# Mutations in a minibinder against a glycolipid-binding domain

The target is a glycolipid-binding domain-containing protein from Paraflavitalea.

Target sequence: MQQNIIWQGIEYHSLENCILNTTEKGVSVKSVIIGHYEGIIYQVAYQLYANSRWETERLDVMYQLGNKVKKVHLRSDLKGHWSLNDSPAPQFEGCMDVDITLTCFTNTLPIRRLDFTHQPTHPIKVVYIDVLGETVRPVSQQYTWQGSGLYKFENVPNDFEALIKVDDSGLVMFYPELFERSAMAISDYPL

Starting binder: SRRSSRKSARDLRRRRRRRGGGRGSRSERKQREAEIAIEIIQKTDDPQIKALAQQFLQQTLQEMQ

A model of the two together, with the target as the first chain:
Amino acid sequence: MQQNIIWQGIEYHSLENCILNTTEKGVSVKSVIIGHYEGIIYQVAYQLYANSRWETERLDVMYQLGNKVKKVHLRSDLKGHWSLNDSPAPQFEGCMDVDITLTCFTNTLPIRRLDFTHQPTHPIKVVYIDVLGETVRPVSQQYTWQGSGLYKFENVPNDFEALIKVDDSGLVMFYPELFERSAMAISDYPL
Amino acid sequence: SRRSSRKSARDLRRRRRRRGGGRGSRSERKQREAEIAIEIIQKTDDPQIKALAQQFLQQTLQEMQ
């Protein structure tokens, strides 16, 4: 199954074309974001691969901020050990998900990976890719299921929170003040 | 000089107690999408970024019918 999603970044003045392919073997994502923020024209391209349990195995990000181009290559052994740009990254030990700024796709990763029916609240640790800040760092977060496709997202410690609305696939429909989905198409023809 | 951000550097650092606001109507969302695309087209000198923005705009205008 292929899903083609268009998101707009409200705060980020951005548009994203996200192509998600799901098979019995796993999940692959290819996406491009363009936008402007505080006088900077930017482009972000990323590719992500996860297994059938929505555990992220690989992420490749290339981003352009004005004239500057940077790449982030993350690889996981699915046991909480990571490499960053072909070097061991022990600072990411215990991280299971990635979180890329300028998109809300990566919010789907913990929502699909975790079982909220038995425990509605899950603390997690993510590899946080801050595109505009040009950093990659570990961050603690918390997700709480609120019912009816609504998830409370929190930084840990809580200096930010949001109630995120998702569809039945866990894809973000509305992230207050940050993102809104403009379109989605579903296809059975993998390309 | 670049700010560290979690979805938005300014939003993450200010502790978010946002006013209530629902999702925009379909017409409002499409209008906003078109406006963002036009802004990017006007601001960029990069032909690849411009072409991508033009593709977004074309699709959005077609869907607004």

All structures and binding outcomes here are computed predictions, not measurements.

1. Does R6A/R23H leave the starting binder's hold on the target intact? Prediction: yes, essentially untouched. Both positions lie in binder loops. R6 has no steady contact, whereas A6 rests against target Y12 and hydrogen-bonds to it through the backbone. H23 keeps the arginine's packing on target F174 but loses its salt bridge to E180 and its hydrogen bonds to the M173 and R181 backbone. It also removes a positive charge from beside R181, so gains and losses may cancel. The starting design remains the current lead.

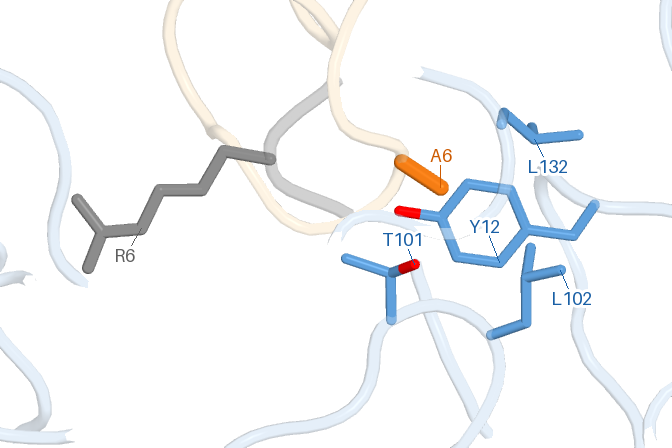
R6A near target Y12, T101, L102 and L132, with the old side chain gray, the new one orange and target residues blue. Dashes in these pictures mark polar contacts in a single prediction; a bond that most other predictions lack is treated as absent in the text.

2. Rank F56M against the current lead: which binds more strongly? Prediction: the lead, by far. F56, in the binder's third helix, lies across target I6, L15, E16, N17 and I34. With methionine, no reliable bound arrangement emerges. Methionine is hydrophobic too, but its flexible chain probably cannot cover this patch as a broad, rigid ring does.

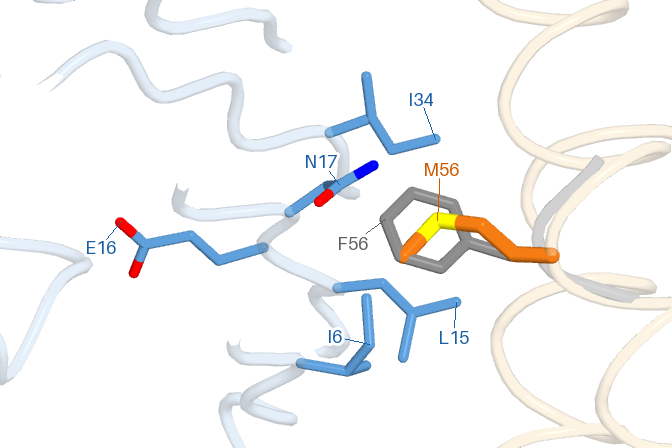
F56M beside target I6, L15, E16, N17 and I34.

3. Would R19Q/I40V make the binder better or worse? Prediction: much worse, with no trustworthy placement on the target. Loop residue R19 only grazes target E177, while I40, in the second helix, sits against I34 and G35. Glycine has no side chain to meet it, so the shorter valine may leave a gap. That makes I40V the likelier cause, though the pair does not isolate it.

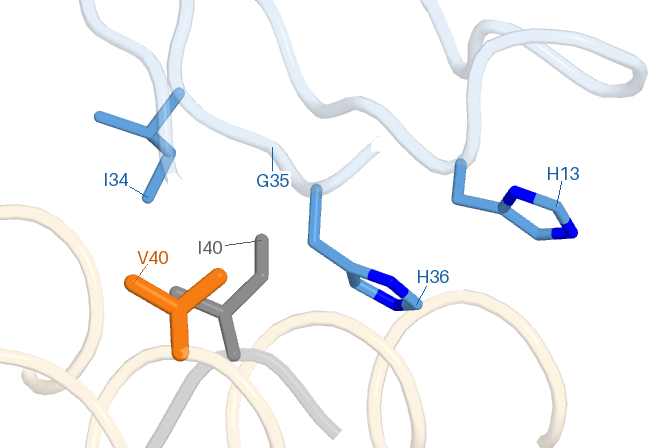
I40V beside target H13, I34, G35 and H36.

4. What is the verdict on F56H: a help, a hindrance or neither? Prediction: a serious hindrance, and the complex cannot be modelled with confidence. Histidine keeps a flat ring but is smaller and more polar, a poor match for target I6, L15 and I34. Together with F56M, this suggests that the site needs both the breadth and the nonpolar character of phenylalanine.

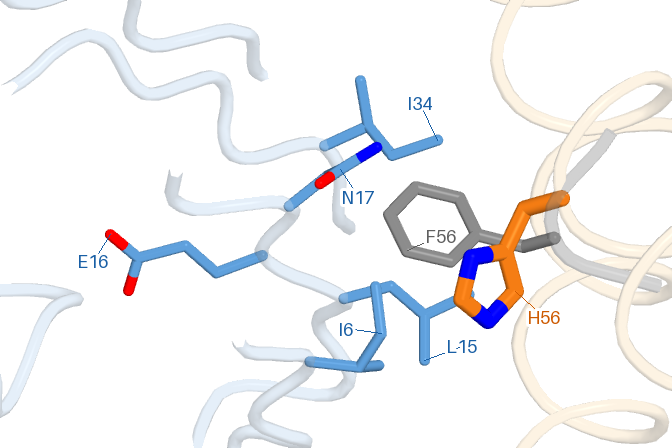
F56H beside target I6, L15, E16, N17 and I34.

5. Could R3L/R17K weaken the interaction? Prediction: unlikely; it should stay similar. The binder shifts, and L3, in a loop where arginine had no stable partner, brushes target N155 and F160. In the first helix, K17 keeps the positive charge but loses the arginine's faint touch on E161. These contacts seem too marginal to matter, and neither mutation is kept.

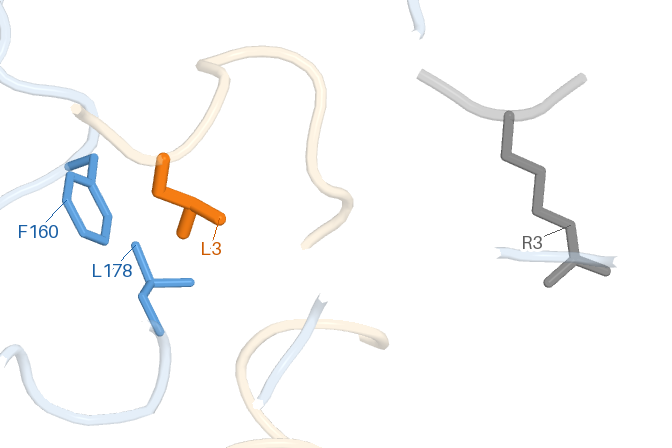
R3L near target F160 and L178, with the old binder laid onto the new pose.

6. Is it fair to say that R2K/I36Q outperforms the current lead? Prediction: no, it falls far short and finds no convincing way to dock. R2K is a conservative swap at a loop position with no lasting contact. I36, in the second helix, nestles against target H13, S14 and L15. Putting a polar amide into that snug site is the more plausible cause, although the two mutations are not separated.

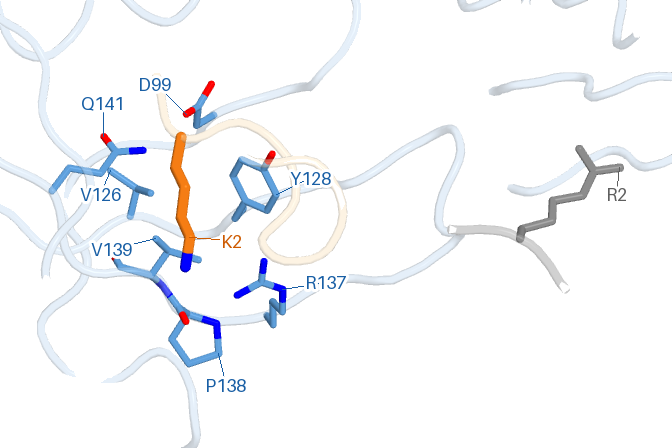
R2K, laid onto the earlier pose, near target D99, V126, Y128 and R137.

7. Does S5N/G22R leave binding intact? Prediction: yes, and it improves it. Both are loop positions. N5 loses the backbone hydrogen bond that serine made to target D130, and R22 only skims F174, as glycine did. The binder shifts, but these contacts do not explain the gain, and neither mutation can claim it alone. This variant becomes the current lead.

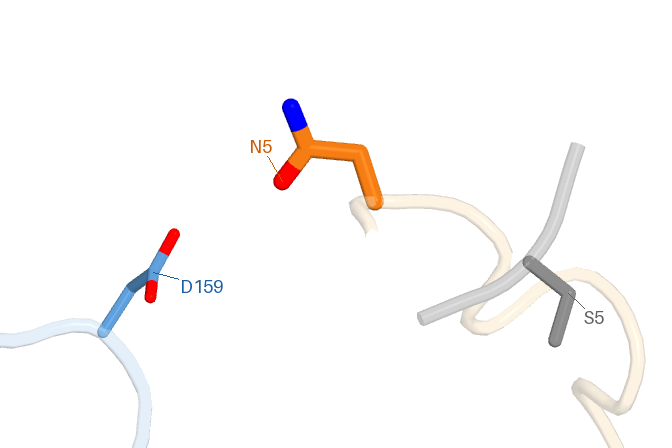
S5N near target D159, with the old binder laid onto the new pose.

8. Which binds more strongly, I36M/I49A or the current lead? Prediction: the lead, by a wide margin; the variant has no dependable bound structure. I36 fits against target H13, S14 and L15, and I49, in the third helix, against I34, I41 and Q43. Methionine trades a compact, branched shape for a flexible one, while alanine removes most of the hydrophobic bulk. Either could be responsible, or both.

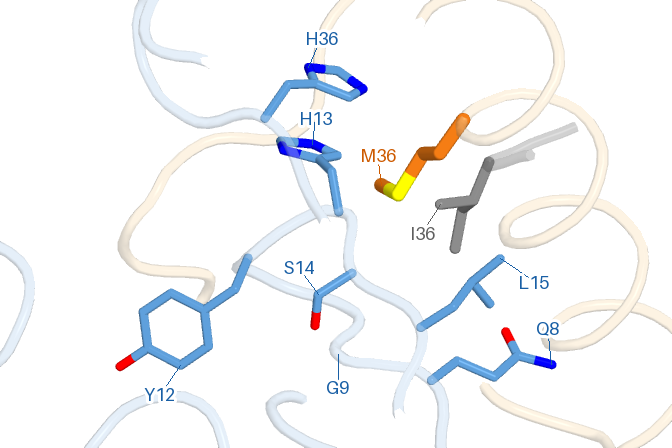
I36M, laid onto the earlier pose, near target Q8, H13, S14 and L15.

9. Would R23P make binding worse or better? Prediction: better. The pose shifts and proline keeps only the packing on target F174, giving up the salt bridge to E180 and the hydrogen bonds to the M173 and R181 backbone. As R6A/R23H hinted, those polar contacts appear dispensable. Proline may help by stiffening a glycine-rich loop while offering F174 a nonpolar ring. R23P joins the current lead.

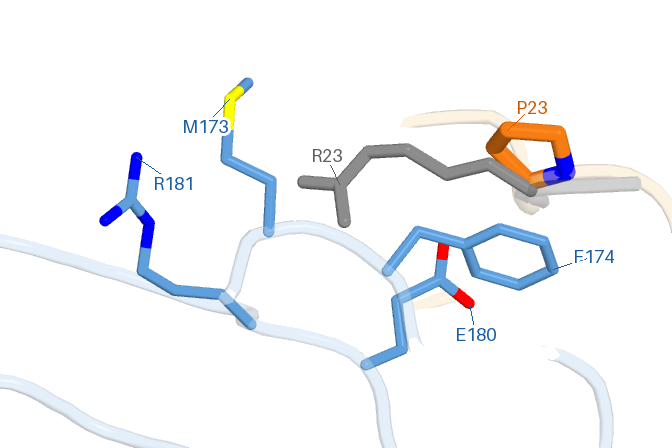
R23P beside target M173, F174, E180 and R181.

10. Is G21R a help, a hindrance or neither? Prediction: a help. Glycine in this loop lightly touches target F174 and P176, whereas arginine lies along E177 and forms a salt bridge with it. As the binder resettles, G20 gains a backbone-to-backbone hydrogen bond with E177, R15 pairs with target E11, and R32 packs against target I10. The benefit may come from this whole rearrangement against the target's acidic loops. G21R is carried into the current lead.

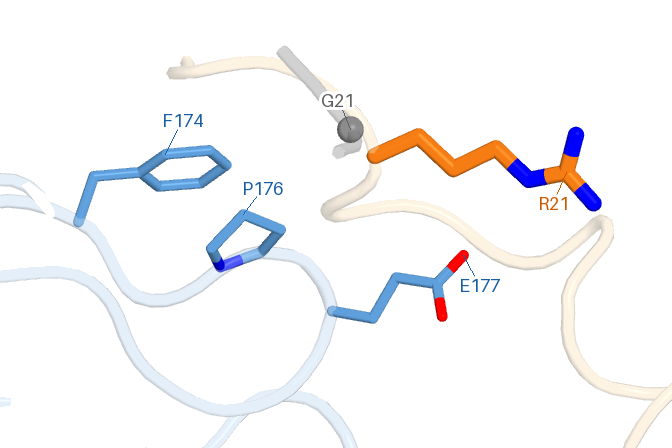
G21R beside target F174, P176 and E177.

11. Could R6T weaken the interaction? Prediction: yes, it likely does. In the current lead, loop residue R6 forms a salt bridge with target D159, which the short, neutral threonine cannot make. The binder also moves: its R10 and D11 reach target L132 and Y128, but G20 and R21 let go of E177. The cost may lie in that wider movement as much as in the lost charge.

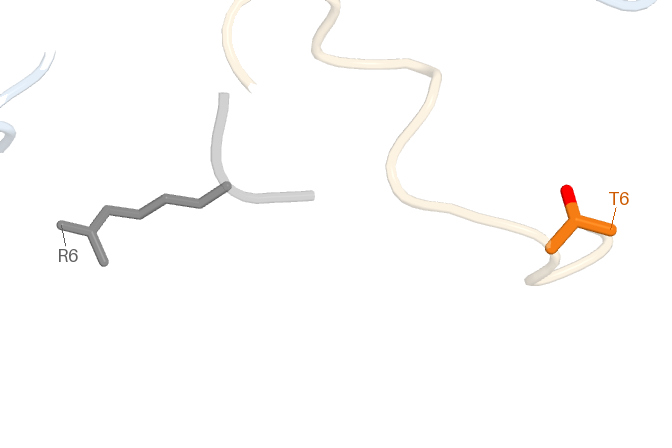
R6T, with the old binder laid onto the new pose and no target residue near enough to draw.

12. Does R19A outperform the current lead? Prediction: no, they are on par. R19 just brushes target I10, and alanine brushes I10 and E177, so the long side chain seems to add little. This supports suspecting I40V in variant 3. The salt bridge from binder R21 to E177 also disappears, without evident cost. The lead is unchanged.

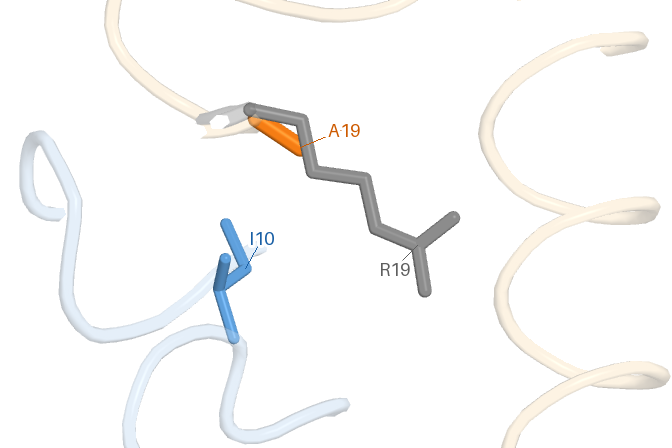
R19A near target I10.

13. Does Q59H leave binding intact? Prediction: yes, essentially unchanged. Q59, in the third helix, has no persistent contact, while histidine lays its ring against target I6, at the edge of the patch under binder F56. The R21 salt bridge to E177 again drops out. The extra packing brings no net gain and is not adopted.

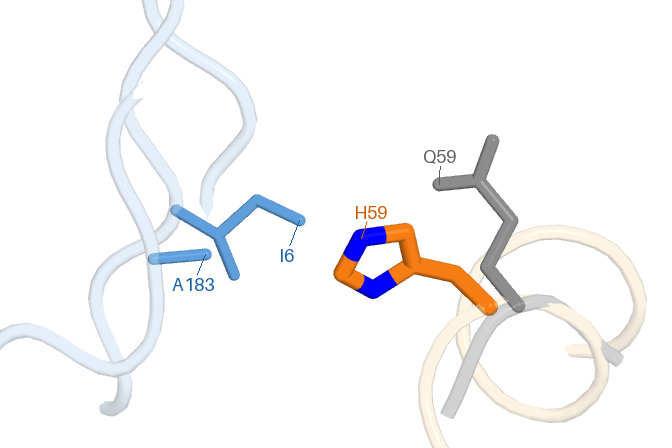
Q59H near target I6 and A183.

14. How does Q48N rank against the current lead? Prediction: they look equivalent. Q48, in the third helix, only just reaches target Q43, and the shorter asparagine makes no steady contact. Binder R15 also loses its salt bridge to target E11. Neither interaction seems essential, and the lead stays.

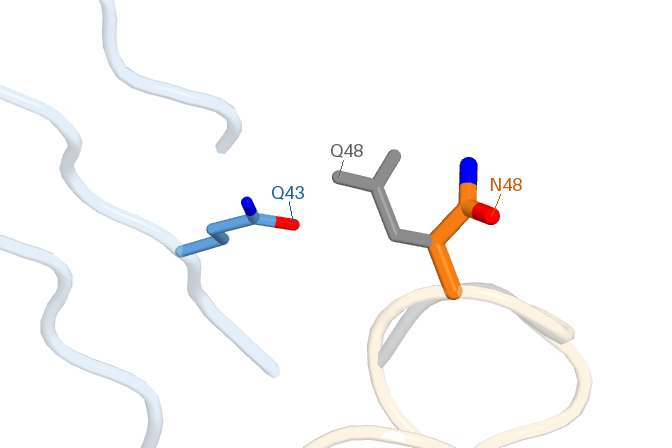
Q48N near target Q43.

15. Would R6P/Q59H make the binder better or worse? Prediction: neither. Proline gives up the salt bridge to target D159, and H59 again rests on I6. The pose shifts, bringing the backbone of binder S1 into hydrogen bonds with target N107 and Y175, and R2 against Y128. These may compensate. Unlike R6T, this variant keeps the loop's hold on E177, so losing the D159 bridge need not be costly in itself. It is not kept.

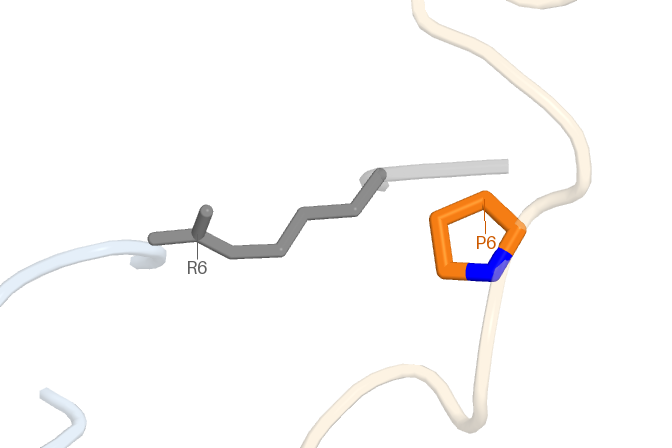
R6P, with the old binder laid onto the new pose and no target residue within drawing range.

16. Does A9S/I38T help, hinder or do neither? Prediction: it hinders, severely. Neither position 9, in the first helix, nor position 38, in the second, contacts the target steadily before or after. The binder shifts and G20 loses its backbone bond to E177, but contacts alone hardly explain so large a drop. Serine and threonine favor helices less than the residues they replace, so the binder's own fold may suffer.

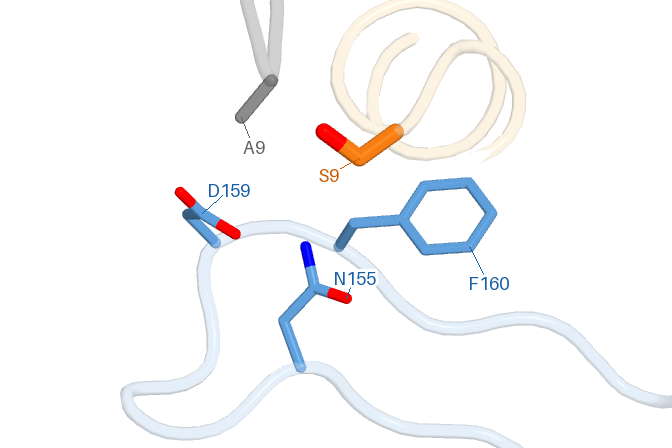
A9S near target N155, D159 and F160, with the old binder laid onto the new pose.

17. Could K7E weaken the interaction? Prediction: yes, greatly. Neither lysine nor glutamate at this loop position holds a target residue. Yet the binder repositions: R2 gains a salt bridge to target D99 and a hydrogen bond to N107, while G20 and R21 lose E177. Reversing a charge may disturb how this basic segment settles against acidic parts of the target, though no direct contact shows it.

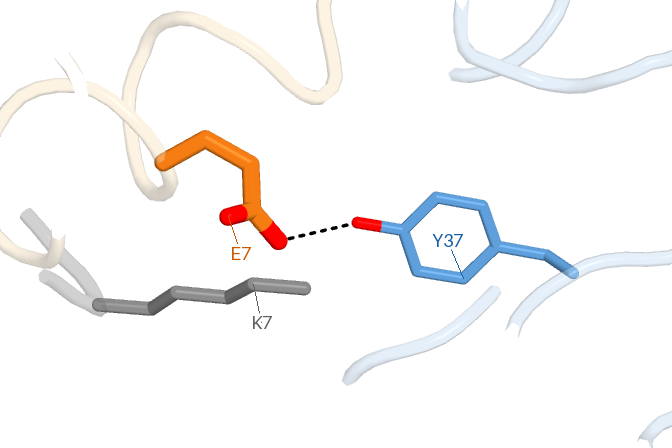
K7E near target Y37, with the old binder laid onto the new pose.

The best design overall carries S5N/G21R/G22R/R23P. It is predicted to bind far better than the starting binder, through a confidently modelled interface.

Final binder: SRRSNRKSARDLRRRRRRRGRRPGSRSERKQREAEIAIEIIQKTDDPQIKALAQQFLQQTLQEMQ

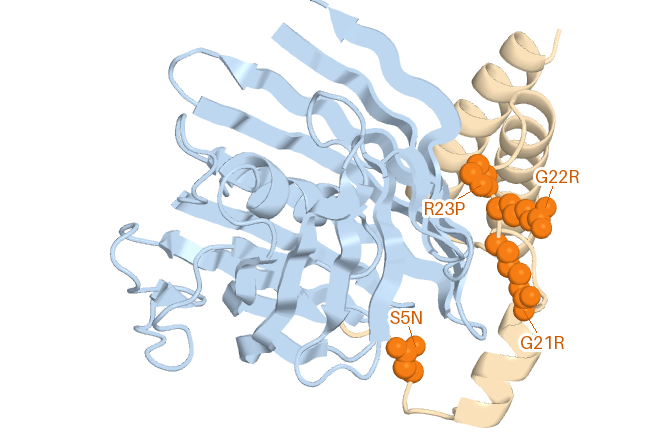
The final complex, with the target pale blue, the binder pale orange and the side chains that differ from the start as orange spheres.

What does this target want from a binder? The predictions favor a close hydrophobic fit to its strands: a broad, nonpolar ring at binder position 56 over target I6, L15 and I34, and isoleucines at 36, 40 and 49 against H13 to L15, I34, G35 and I41. The evidence is direct for F56, whereas the isoleucines change only in paired mutations. Around this core, binder R29 and R32 hydrogen-bond to target Q8, K30 and E33 to S182, E39 to H36, and D46 to Q64, although no variant tests these.

In the binder's loop, the predictions favor proline at 23 against target F174 and arginine at 21 beside E177. The G20 backbone bond to E177 is worth preserving, since every variant that loses it is predicted to bind less well. Binder R6, R15 and R18 meet acidic D159 and E11, but individual salt bridges often seem expendable, and positions 19, 48 and 59 tolerate the changes tried.

The predictions argue against smaller, more flexible or more polar side chains in the core, against an acidic residue at position 7, and against the paired polar substitutions at 9 and 38. Even a position that never steadily touches the target may not be free to change.